Engineer: The target is Heat shock protein 15: MEERIRLDKWLWAARFFKTRQLAVEAIQGGKVHYKGQRVKPSRTVDIGAEVRITQGEVERVVIVKGLSKQRRPASEARLLYQETEESVRRREEMAEMRRMEAPRPGMRPTKRERRKIVRFKGKNMV

The starting nanobody, numbered sequentially along its chain, is: QVQLVESGGGLVQAGDSLRLSCAASGRTSDILMMAWFRQAPGKEREFVAAISSSGSTTYYADSVRGRFTISKDNAKNTVNLRMNSLKSEDTAIYYCAASDISVGRAELISLLDFYWGQGTQVTVSS

Predicted structure:
């Protein structure tokens, strides 16, 4: 009972979406994968599960670290998950690539500049 | 909104066993984790043990692992701490705690916001 938290509610409690309805829509639209698969919004969340969340052009892969039935302040919501190091690195690489490819007046973007993108290890909070 | 009442504290000899109980009442339906903490004179309150609301997952501080057992009575909203092989270092006020967040790692438990009981004294004489 108390450990049965729906995926849509968990995403809202962890502050990935501002409302449960937005979380439901994201799941149904294929923007959320649970343990590598599409699932119903009602899927019960397990601690240790991998969740992939796409919001616009940004993708996050997180491991469930906690559960809550309530939407809590951001500091407590951060206890509910841990983004994987690979996910952080991938997001940073994609953001750098998008910045290097964006056209600007007077600029001539080069493909060579993208080859300088450097992988960085994200720091987990200690 | 949640009331926690500890019982079972007392004076015992080193090597003895003792059982603490915590009864939860009030708005307990949102509680996802219950825990025991302790505070020795002049020290900070420290984590001892925790259990998920379903009873399926338990956590222990290193200092008590193998000696203390946390368990939950599903029917009574009661959490117990069986303390075996007590040492003088276990002397403290023991507090029952409850949270509406459940986390999967012991080191995160101390970061949670808890409802607290009044505490029960455990004194271990050598």
């Amino acid at each position: 009972m108390e450990e049965r938290i729906r995926l849509d509610k968990w995403l809202w409690a962890a502050r990935f979406f501002k409302t449960r309805q937005l979380a439901v829509e994201a799941i149904q639209g294929g923007k959320v994968h649970y343990k590598g698969q599409r699932v119903k919004p009602s899927r019960t969340v397990d601690i240790g599960a991998e969740v992939r969340i796409t919001q616009g052009e940004v993708e996050r892969v997180v491991i469930v670290k906690g559960l809550s039935k309530q939407r809590r302040p951001a500091s407590e919501a951060r206890l509910l998950y841990q983004e994987t190091e690979e996910s952080v690195r991938r997001r940073e690489e994609m953001a750098e690539m998008r910045r290097m490819e964006a056209p600007r007046p007077g600029m001539r973007p080069t493909k060579r500049e993208r080859r300088k993108i450097v992988r960085f290890k994200g720091k987990n909070m200690v | 909104q949640v009331q926690l009442v500890e019982s079972g504290g007392g004076l015992v000899q080193a090597g003895d066993s003792l059982r603490l109980s915590c009864a939860a009442s009030g708005r307990t339906s949102d509680i996802l984790m219950m825990a025991w903490f302790r505070q020795a004179p002049g020290k900070e309150r420290e984590f001892v043990a925790a259990i998920s609301s379903s009873g399926s997952t338990t956590y222990y501080a290193d200092s008590v692992r193998g000696r203390f057992t946390i368990s939950k009575d599903n029917a009574k909203n009661t959490v117990n701490l069986r303390m075996n092989s007590l040492k003088s270092e276990d002397t403290a006020i023991y507090y029952c705690a409850a949270s509406d967040i459940s986390v999967g790692r012991a080191e995160l438990i101390s970061l949670l916001d808890f409802y607290w009981g009044q505490g029960t004294q455990v004194t271990v004489s050598s």

Analyst: The structures and binding outcomes are all predictions, with no measurements behind them.

Engineer: What happens with Ser53Arg, in the binder's CDR2 loop?

Analyst: Ser53 only grazes target Glu3, and predicted affinity holds level with the mutation. Arginine forms a salt bridge to Glu3, and binder Ser54 gains a hydrogen bond to target Glu2. However, the new positive charge lies near target Lys69, which may cancel the benefit. The starting design remains the incumbent, the best so far and the base for each variant.

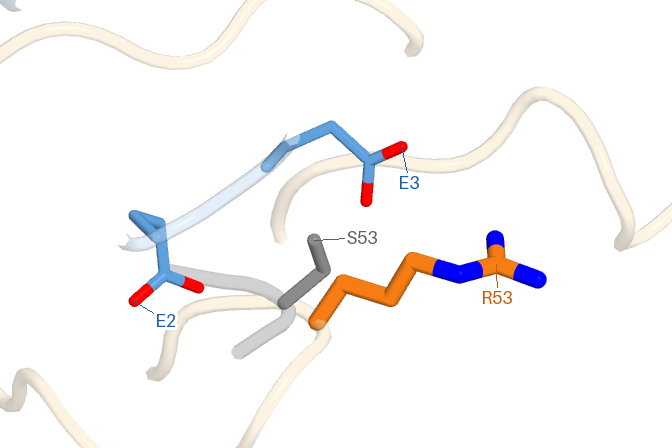
Ser53Arg beside target Glu2 and Glu3, with the old side chain gray, the new one orange and target residues blue. Only one of the repeated predictions is pictured each time, with dashes for its possible hydrogen bonds; a bond that most other predictions lack is treated as absent in the text.

Engineer: How about Thr28Asn in CDR1 with Leu108Ile in CDR3?

Analyst: Neither original residue keeps a steady hold on the target. The variant ties in the prediction and is set aside. Asn28 still has no partner and Ile108 merely brushes target Leu79, probably too little to matter.

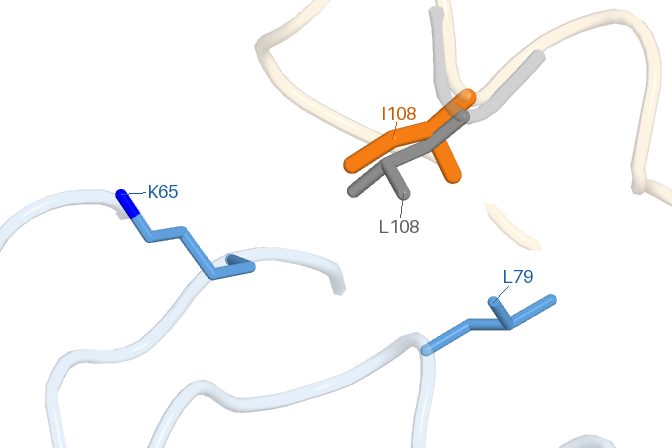
Leu108Ile with target Lys65 and Leu79.

Engineer: And Ser29Asn with Leu32Arg, both in CDR1?

Analyst: Ser29 makes a backbone hydrogen bond to target Lys69, while Leu32 rests against target Leu67, Ser68 and Lys69. Predicted affinity falls sharply, so the incumbent stays. No reliable binding pose emerges. Putting a positive charge in place of leucine beside Lys69 is a plausible cause, but this pair cannot separate the two mutations.

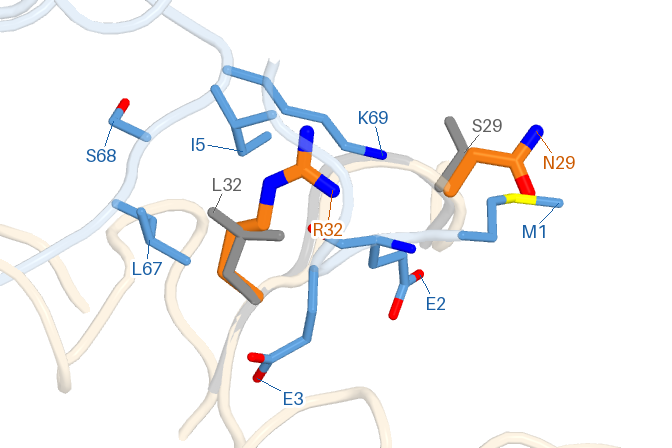
Leu32Arg and Ser29Asn laid onto the incumbent's pose, with target residues including Glu3, Leu67, Ser68 and Lys69.

Engineer: What do Ser54Asn and Leu108Val do together?

Analyst: Ser54 in CDR2 lightly touches target Glu3, and Leu108 has no regular partner. Predicted binding is about the same, and neither mutation is kept. Asn54 hydrogen-bonds to the backbone of target Met1, and Val108 skims target Leu79. A bond to a potentially mobile chain end may be worth little.

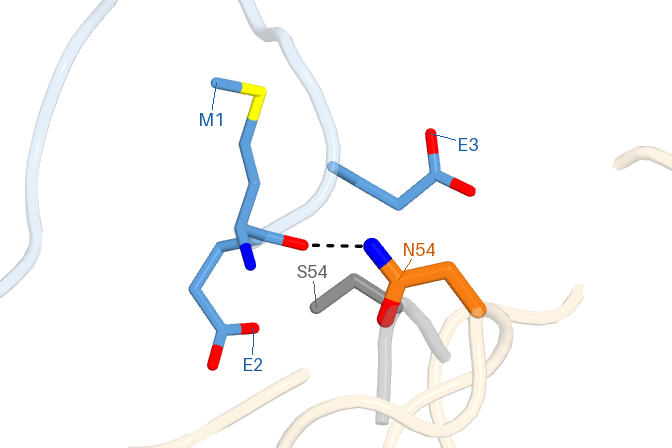
Ser54Asn with target Met1, Glu2 and Glu3.

Engineer: What about Leu32Phe alone?

Analyst: This replaces the leucine lying against target Leu67, Ser68 and Lys69. The variant is a far poorer predicted binder and is dropped. It cannot be placed on the target with confidence, so the reason is uncertain. Phenylalanine is hydrophobic too, which suggests that the site needs leucine's size and shape.

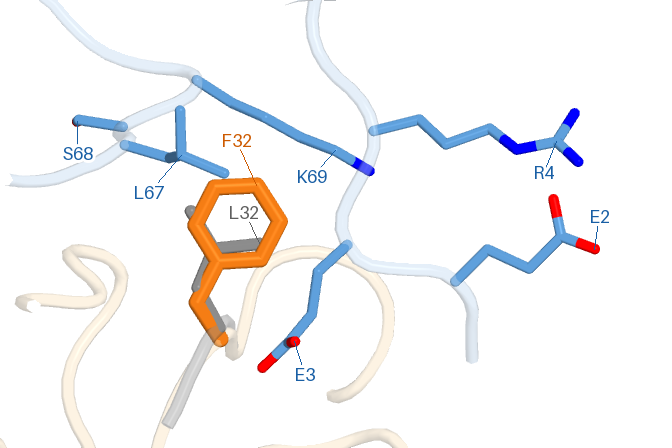
Leu32Phe with target residues including Glu3, Leu67, Ser68 and Lys69.

Engineer: How does Ser102Phe in CDR3 fare?

Analyst: Ser102 shares a backbone-to-backbone hydrogen bond with target Leu67. Predicted affinity rises greatly, making this the new incumbent. Phe102 keeps that bond and packs against target Glu2, Ile47 and Leu67, while binder Ser54 gains a hydrogen bond to Glu2. The ring probably covers a hydrophobic patch that serine is too small to reach, shielding it from water.

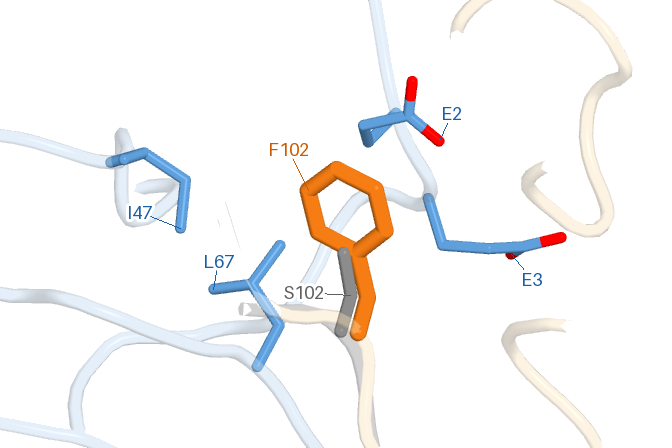
Ser102Phe with target Glu2, Glu3, Ile47 and Leu67.

Engineer: What follows from Thr57Ser in CDR2?

Analyst: In the incumbent, Thr57 hydrogen-bonds to target Glu2. The variant comes out behind in the prediction, so threonine stays. Ser57 preserves the bond, but binder Ser54 loses its own to Glu2. Threonine's extra methyl group may help hold the loop in a shape that lets both reach the glutamate.

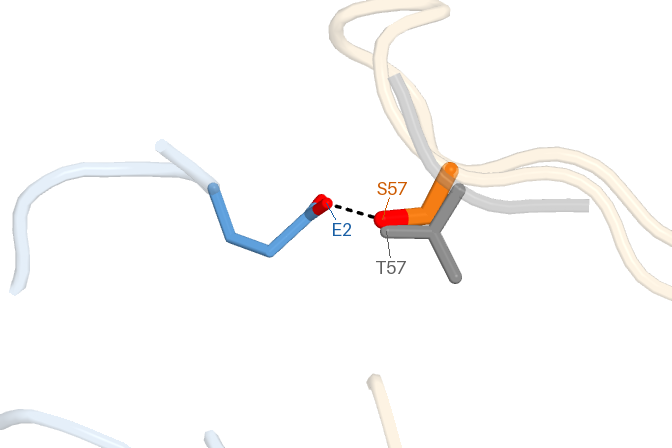
Thr57Ser with target Glu2.

Engineer: And Leu112Arg in CDR3?

Analyst: Leu112 has only glancing contact with target Leu79. Predicted affinity hardly moves, and the incumbent stands. Arg112 finds no steady partner, and the pose shifts. Binder Asp30 trades its contacts with target Gln70 for a salt bridge to target Lys69. Binder Tyr59 and Asp100 gain hydrogen bonds to the target backbone at Lys65 and Lys69, respectively, while binder Ser52 loses its bond to target Glu2. These gains and losses seem to balance.

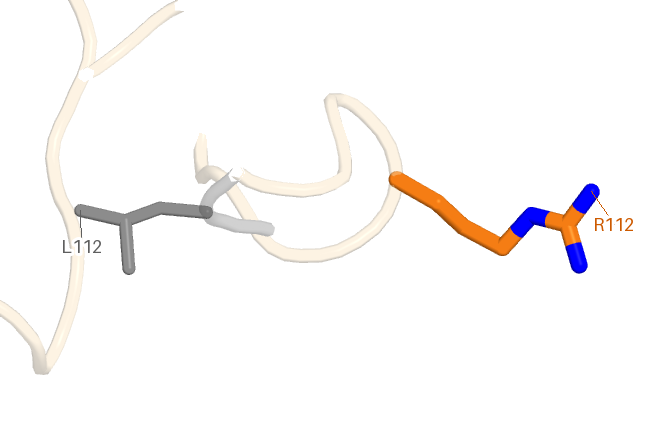
Leu112Arg with the old binder laid onto the new pose, and no target residue near enough to draw.

Engineer: What does Asp100Glu do in the same loop?

Analyst: Asp100 has a salt bridge to target Arg72 and a backbone hydrogen bond to target Ser68. The mutation is predicted to boost binding and joins Phe102 in the incumbent. Glu100 retains the salt bridge but loses the Ser68 bond. Its longer side chain may meet Arg72 more comfortably, though the contacts alone do not explain the gain.

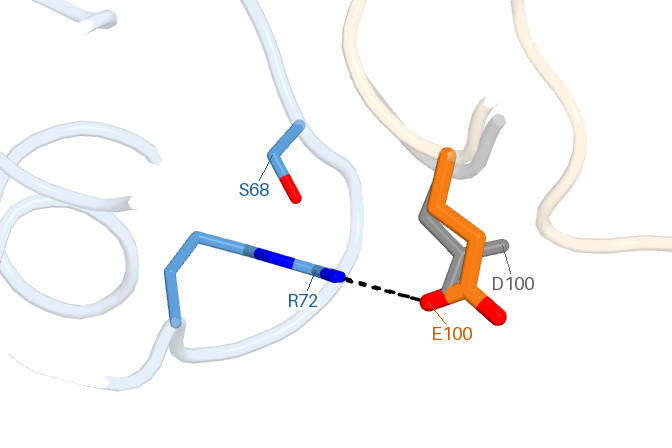
Asp100Glu with target Ser68 and Arg72.

Engineer: How about Ala106Glu, also in CDR3?

Analyst: Ala106 makes no lasting contact with the target. The prediction is essentially unchanged, so alanine stays. Glutamate makes none either, and its charge presumably faces water.

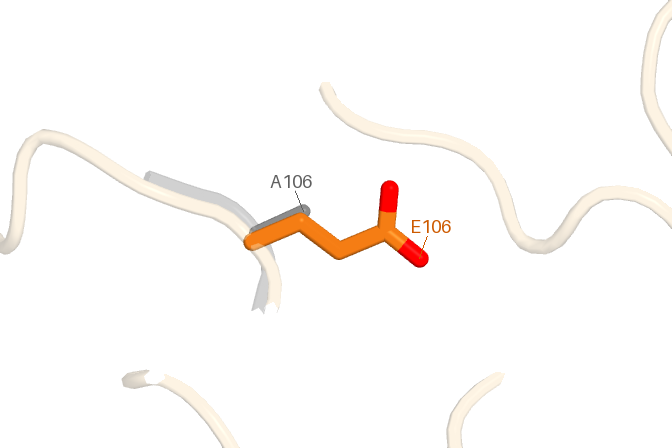
Ala106Glu, with no target residue near enough to draw.

Engineer: Back in CDR1, what about Asp30Asn?

Analyst: Asp30 both packs against and hydrogen-bonds to target Gln70. The variant draws level in predicted affinity and is not adopted. Asn30 keeps the packing without the hydrogen bond, suggesting that neither that bond nor the negative charge contributes much.

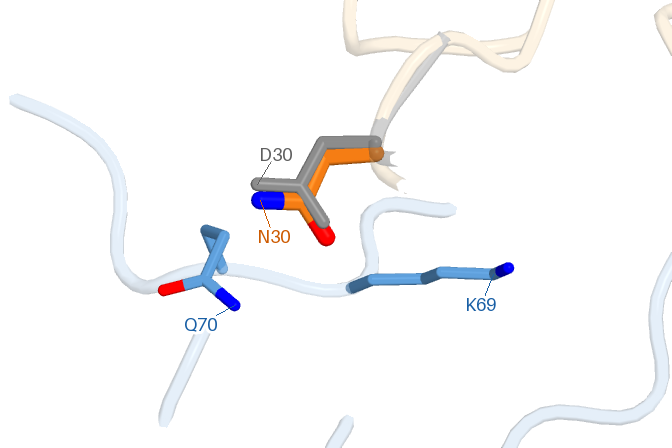
Asp30Asn with target Lys69 and Gln70.

Engineer: What comes of Arg105Glu with Asp113Lys in CDR3?

Analyst: Arg105 sits near target Lys65, and Asp113 near target Glu76, each beside a charge of its own sign. The variant is a better predicted binder, and both mutations enter the incumbent. Glu105 forms a salt bridge with Lys65, and Lys113 lies against Glu76. The reversals probably relieve repulsion, but the share owed to each is unknown.

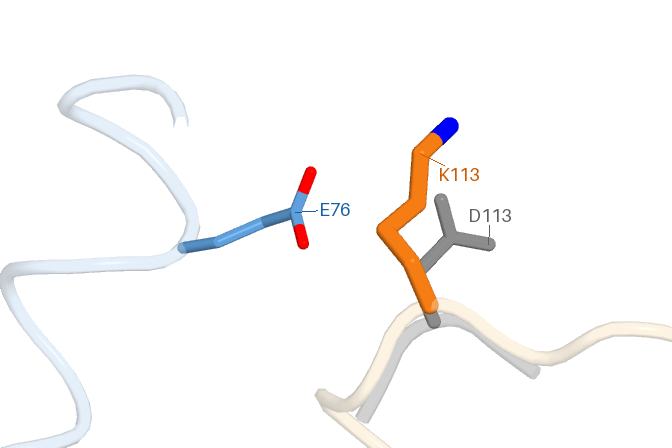
Asp113Lys with target Glu76.

Engineer: And Ile101Leu?

Analyst: Ile101 in CDR3 nestles against target Arg72, Glu76 and Leu80. Predicted binding stays much as it is, so isoleucine remains. Leucine touches those residues plus target Ser68 and Leu79. The two similarly sized side chains may bury comparable surface, however their contacts are spread.

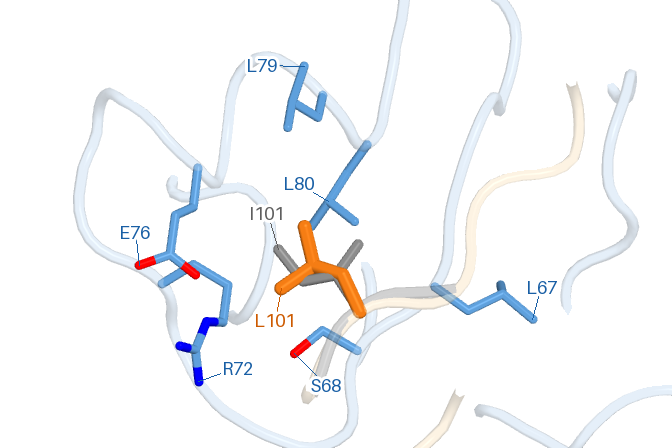
Ile101Leu with target Leu67, Ser68, Arg72, Glu76, Leu79 and Leu80.

Engineer: What does Ser53Arg do on the present incumbent?

Analyst: Ser53 still just brushes target Glu3. Again the prediction is a tie, and serine is retained. Arginine packs against Glu3 and forms a salt bridge with it, binder Ser54 and Ser56 hydrogen-bond to the backbone of target Met1, and binder Glu100 adds packing against target Arg72. As before, repulsion between the new arginine and target Lys69 may offset the additions.

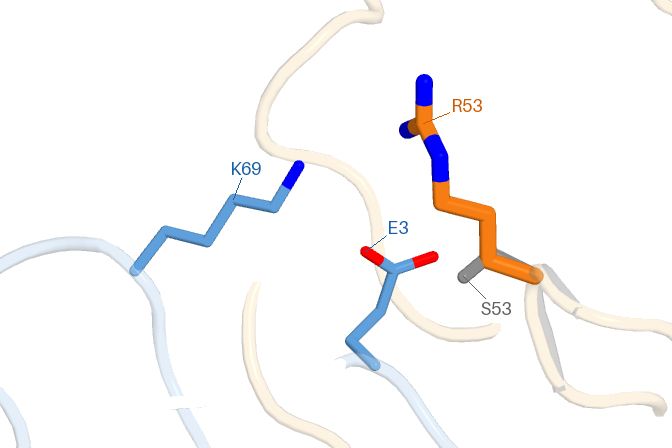
Ser53Arg with target Glu3 and Lys69.

Engineer: How do Arg27Trp and Ser29Asn fare in CDR1?

Analyst: Arg27 grazes target Gln70, and Ser29 has its backbone hydrogen bond to target Lys69. Predicted affinity shows no clear change, and the incumbent holds. Trp27 has no stable contact, while Asn29 keeps the bond, as expected for one made by the backbone. This tolerance points toward Leu32Arg as the cause of the earlier pair's large loss, although the surrounding sequence now differs.

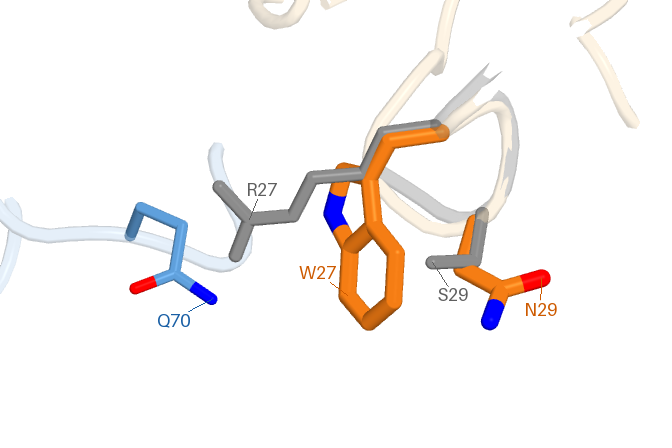
Ser29Asn and Arg27Trp with target Gln70.

Engineer: What about Ser52Trp in CDR2?

Analyst: Ser52 hydrogen-bonds to target Glu2. The mutation is predicted to diminish binding and is discarded. Tryptophan lies against target Glu2, Glu3 and Leu67, but the hydrogen bonds to Glu2 from binder positions 52 and 54 both disappear. Its bulk probably disrupts the cluster of small hydroxyl side chains around the glutamate.

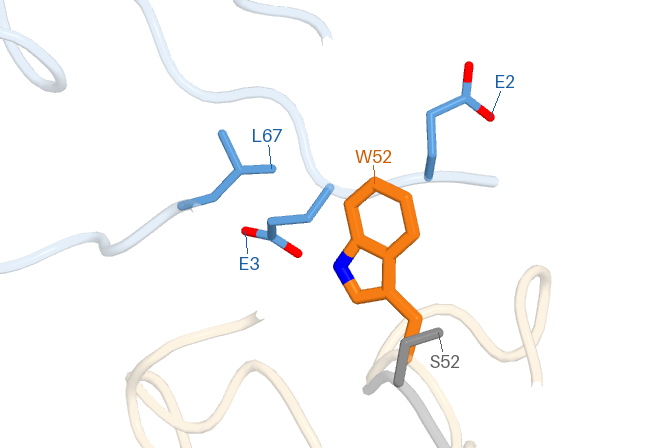
Ser52Trp with target Glu2, Glu3 and Leu67.

Engineer: Which design is best overall?

Analyst: The one carrying Asp100Glu, Ser102Phe, Arg105Glu and Asp113Lys. It comes out far ahead of the start in the prediction, with a confidently modelled interface. Its sequence is: QVQLVESGGGLVQAGDSLRLSCAASGRTSDILMMAWFRQAPGKEREFVAAISSSGSTTYYADSVRGRFTISKDNAKNTVNLRMNSLKSEDTAIYYCAASEIFVGEAELISLLKFYWGQGTQVTVSS

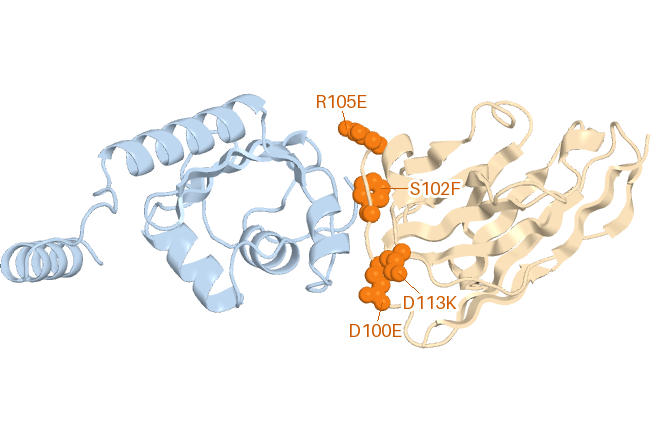
The final complex, with the target pale blue, the binder pale orange and side chains that differ from the start as orange spheres.

Engineer: So what does this target want from a binder?

Analyst: The predictions favor a CDR3 that combines hydrophobic packing with matched charges. An aromatic side chain at binder position 102, against target Ile47 and Leu67, gives the largest gain. Either isoleucine or leucine serves at 101, and binder Leu111 rests on target Leu79. The binder's backbone at 102 and 104 pairs with the target's at Leu67 and Lys65. Glutamate is preferred to aspartate at 100, facing target Arg72, and binder Glu105 and Lys113 are favored as a pair, opposite target Lys65 and Glu76.

Elsewhere in the binder, the predictions favor keeping Leu32 against the target stretch from Leu67 to Lys69, and the small hydrogen-bond donors Ser52, Ser54, Ser56 and Thr57 around target Glu2. They argue against phenylalanine and probably arginine at 32, tryptophan at 52, and trimming Thr57 to serine. Little is expected from mutating residues that scarcely reach the target, or from adding a salt bridge that also brings like charges together.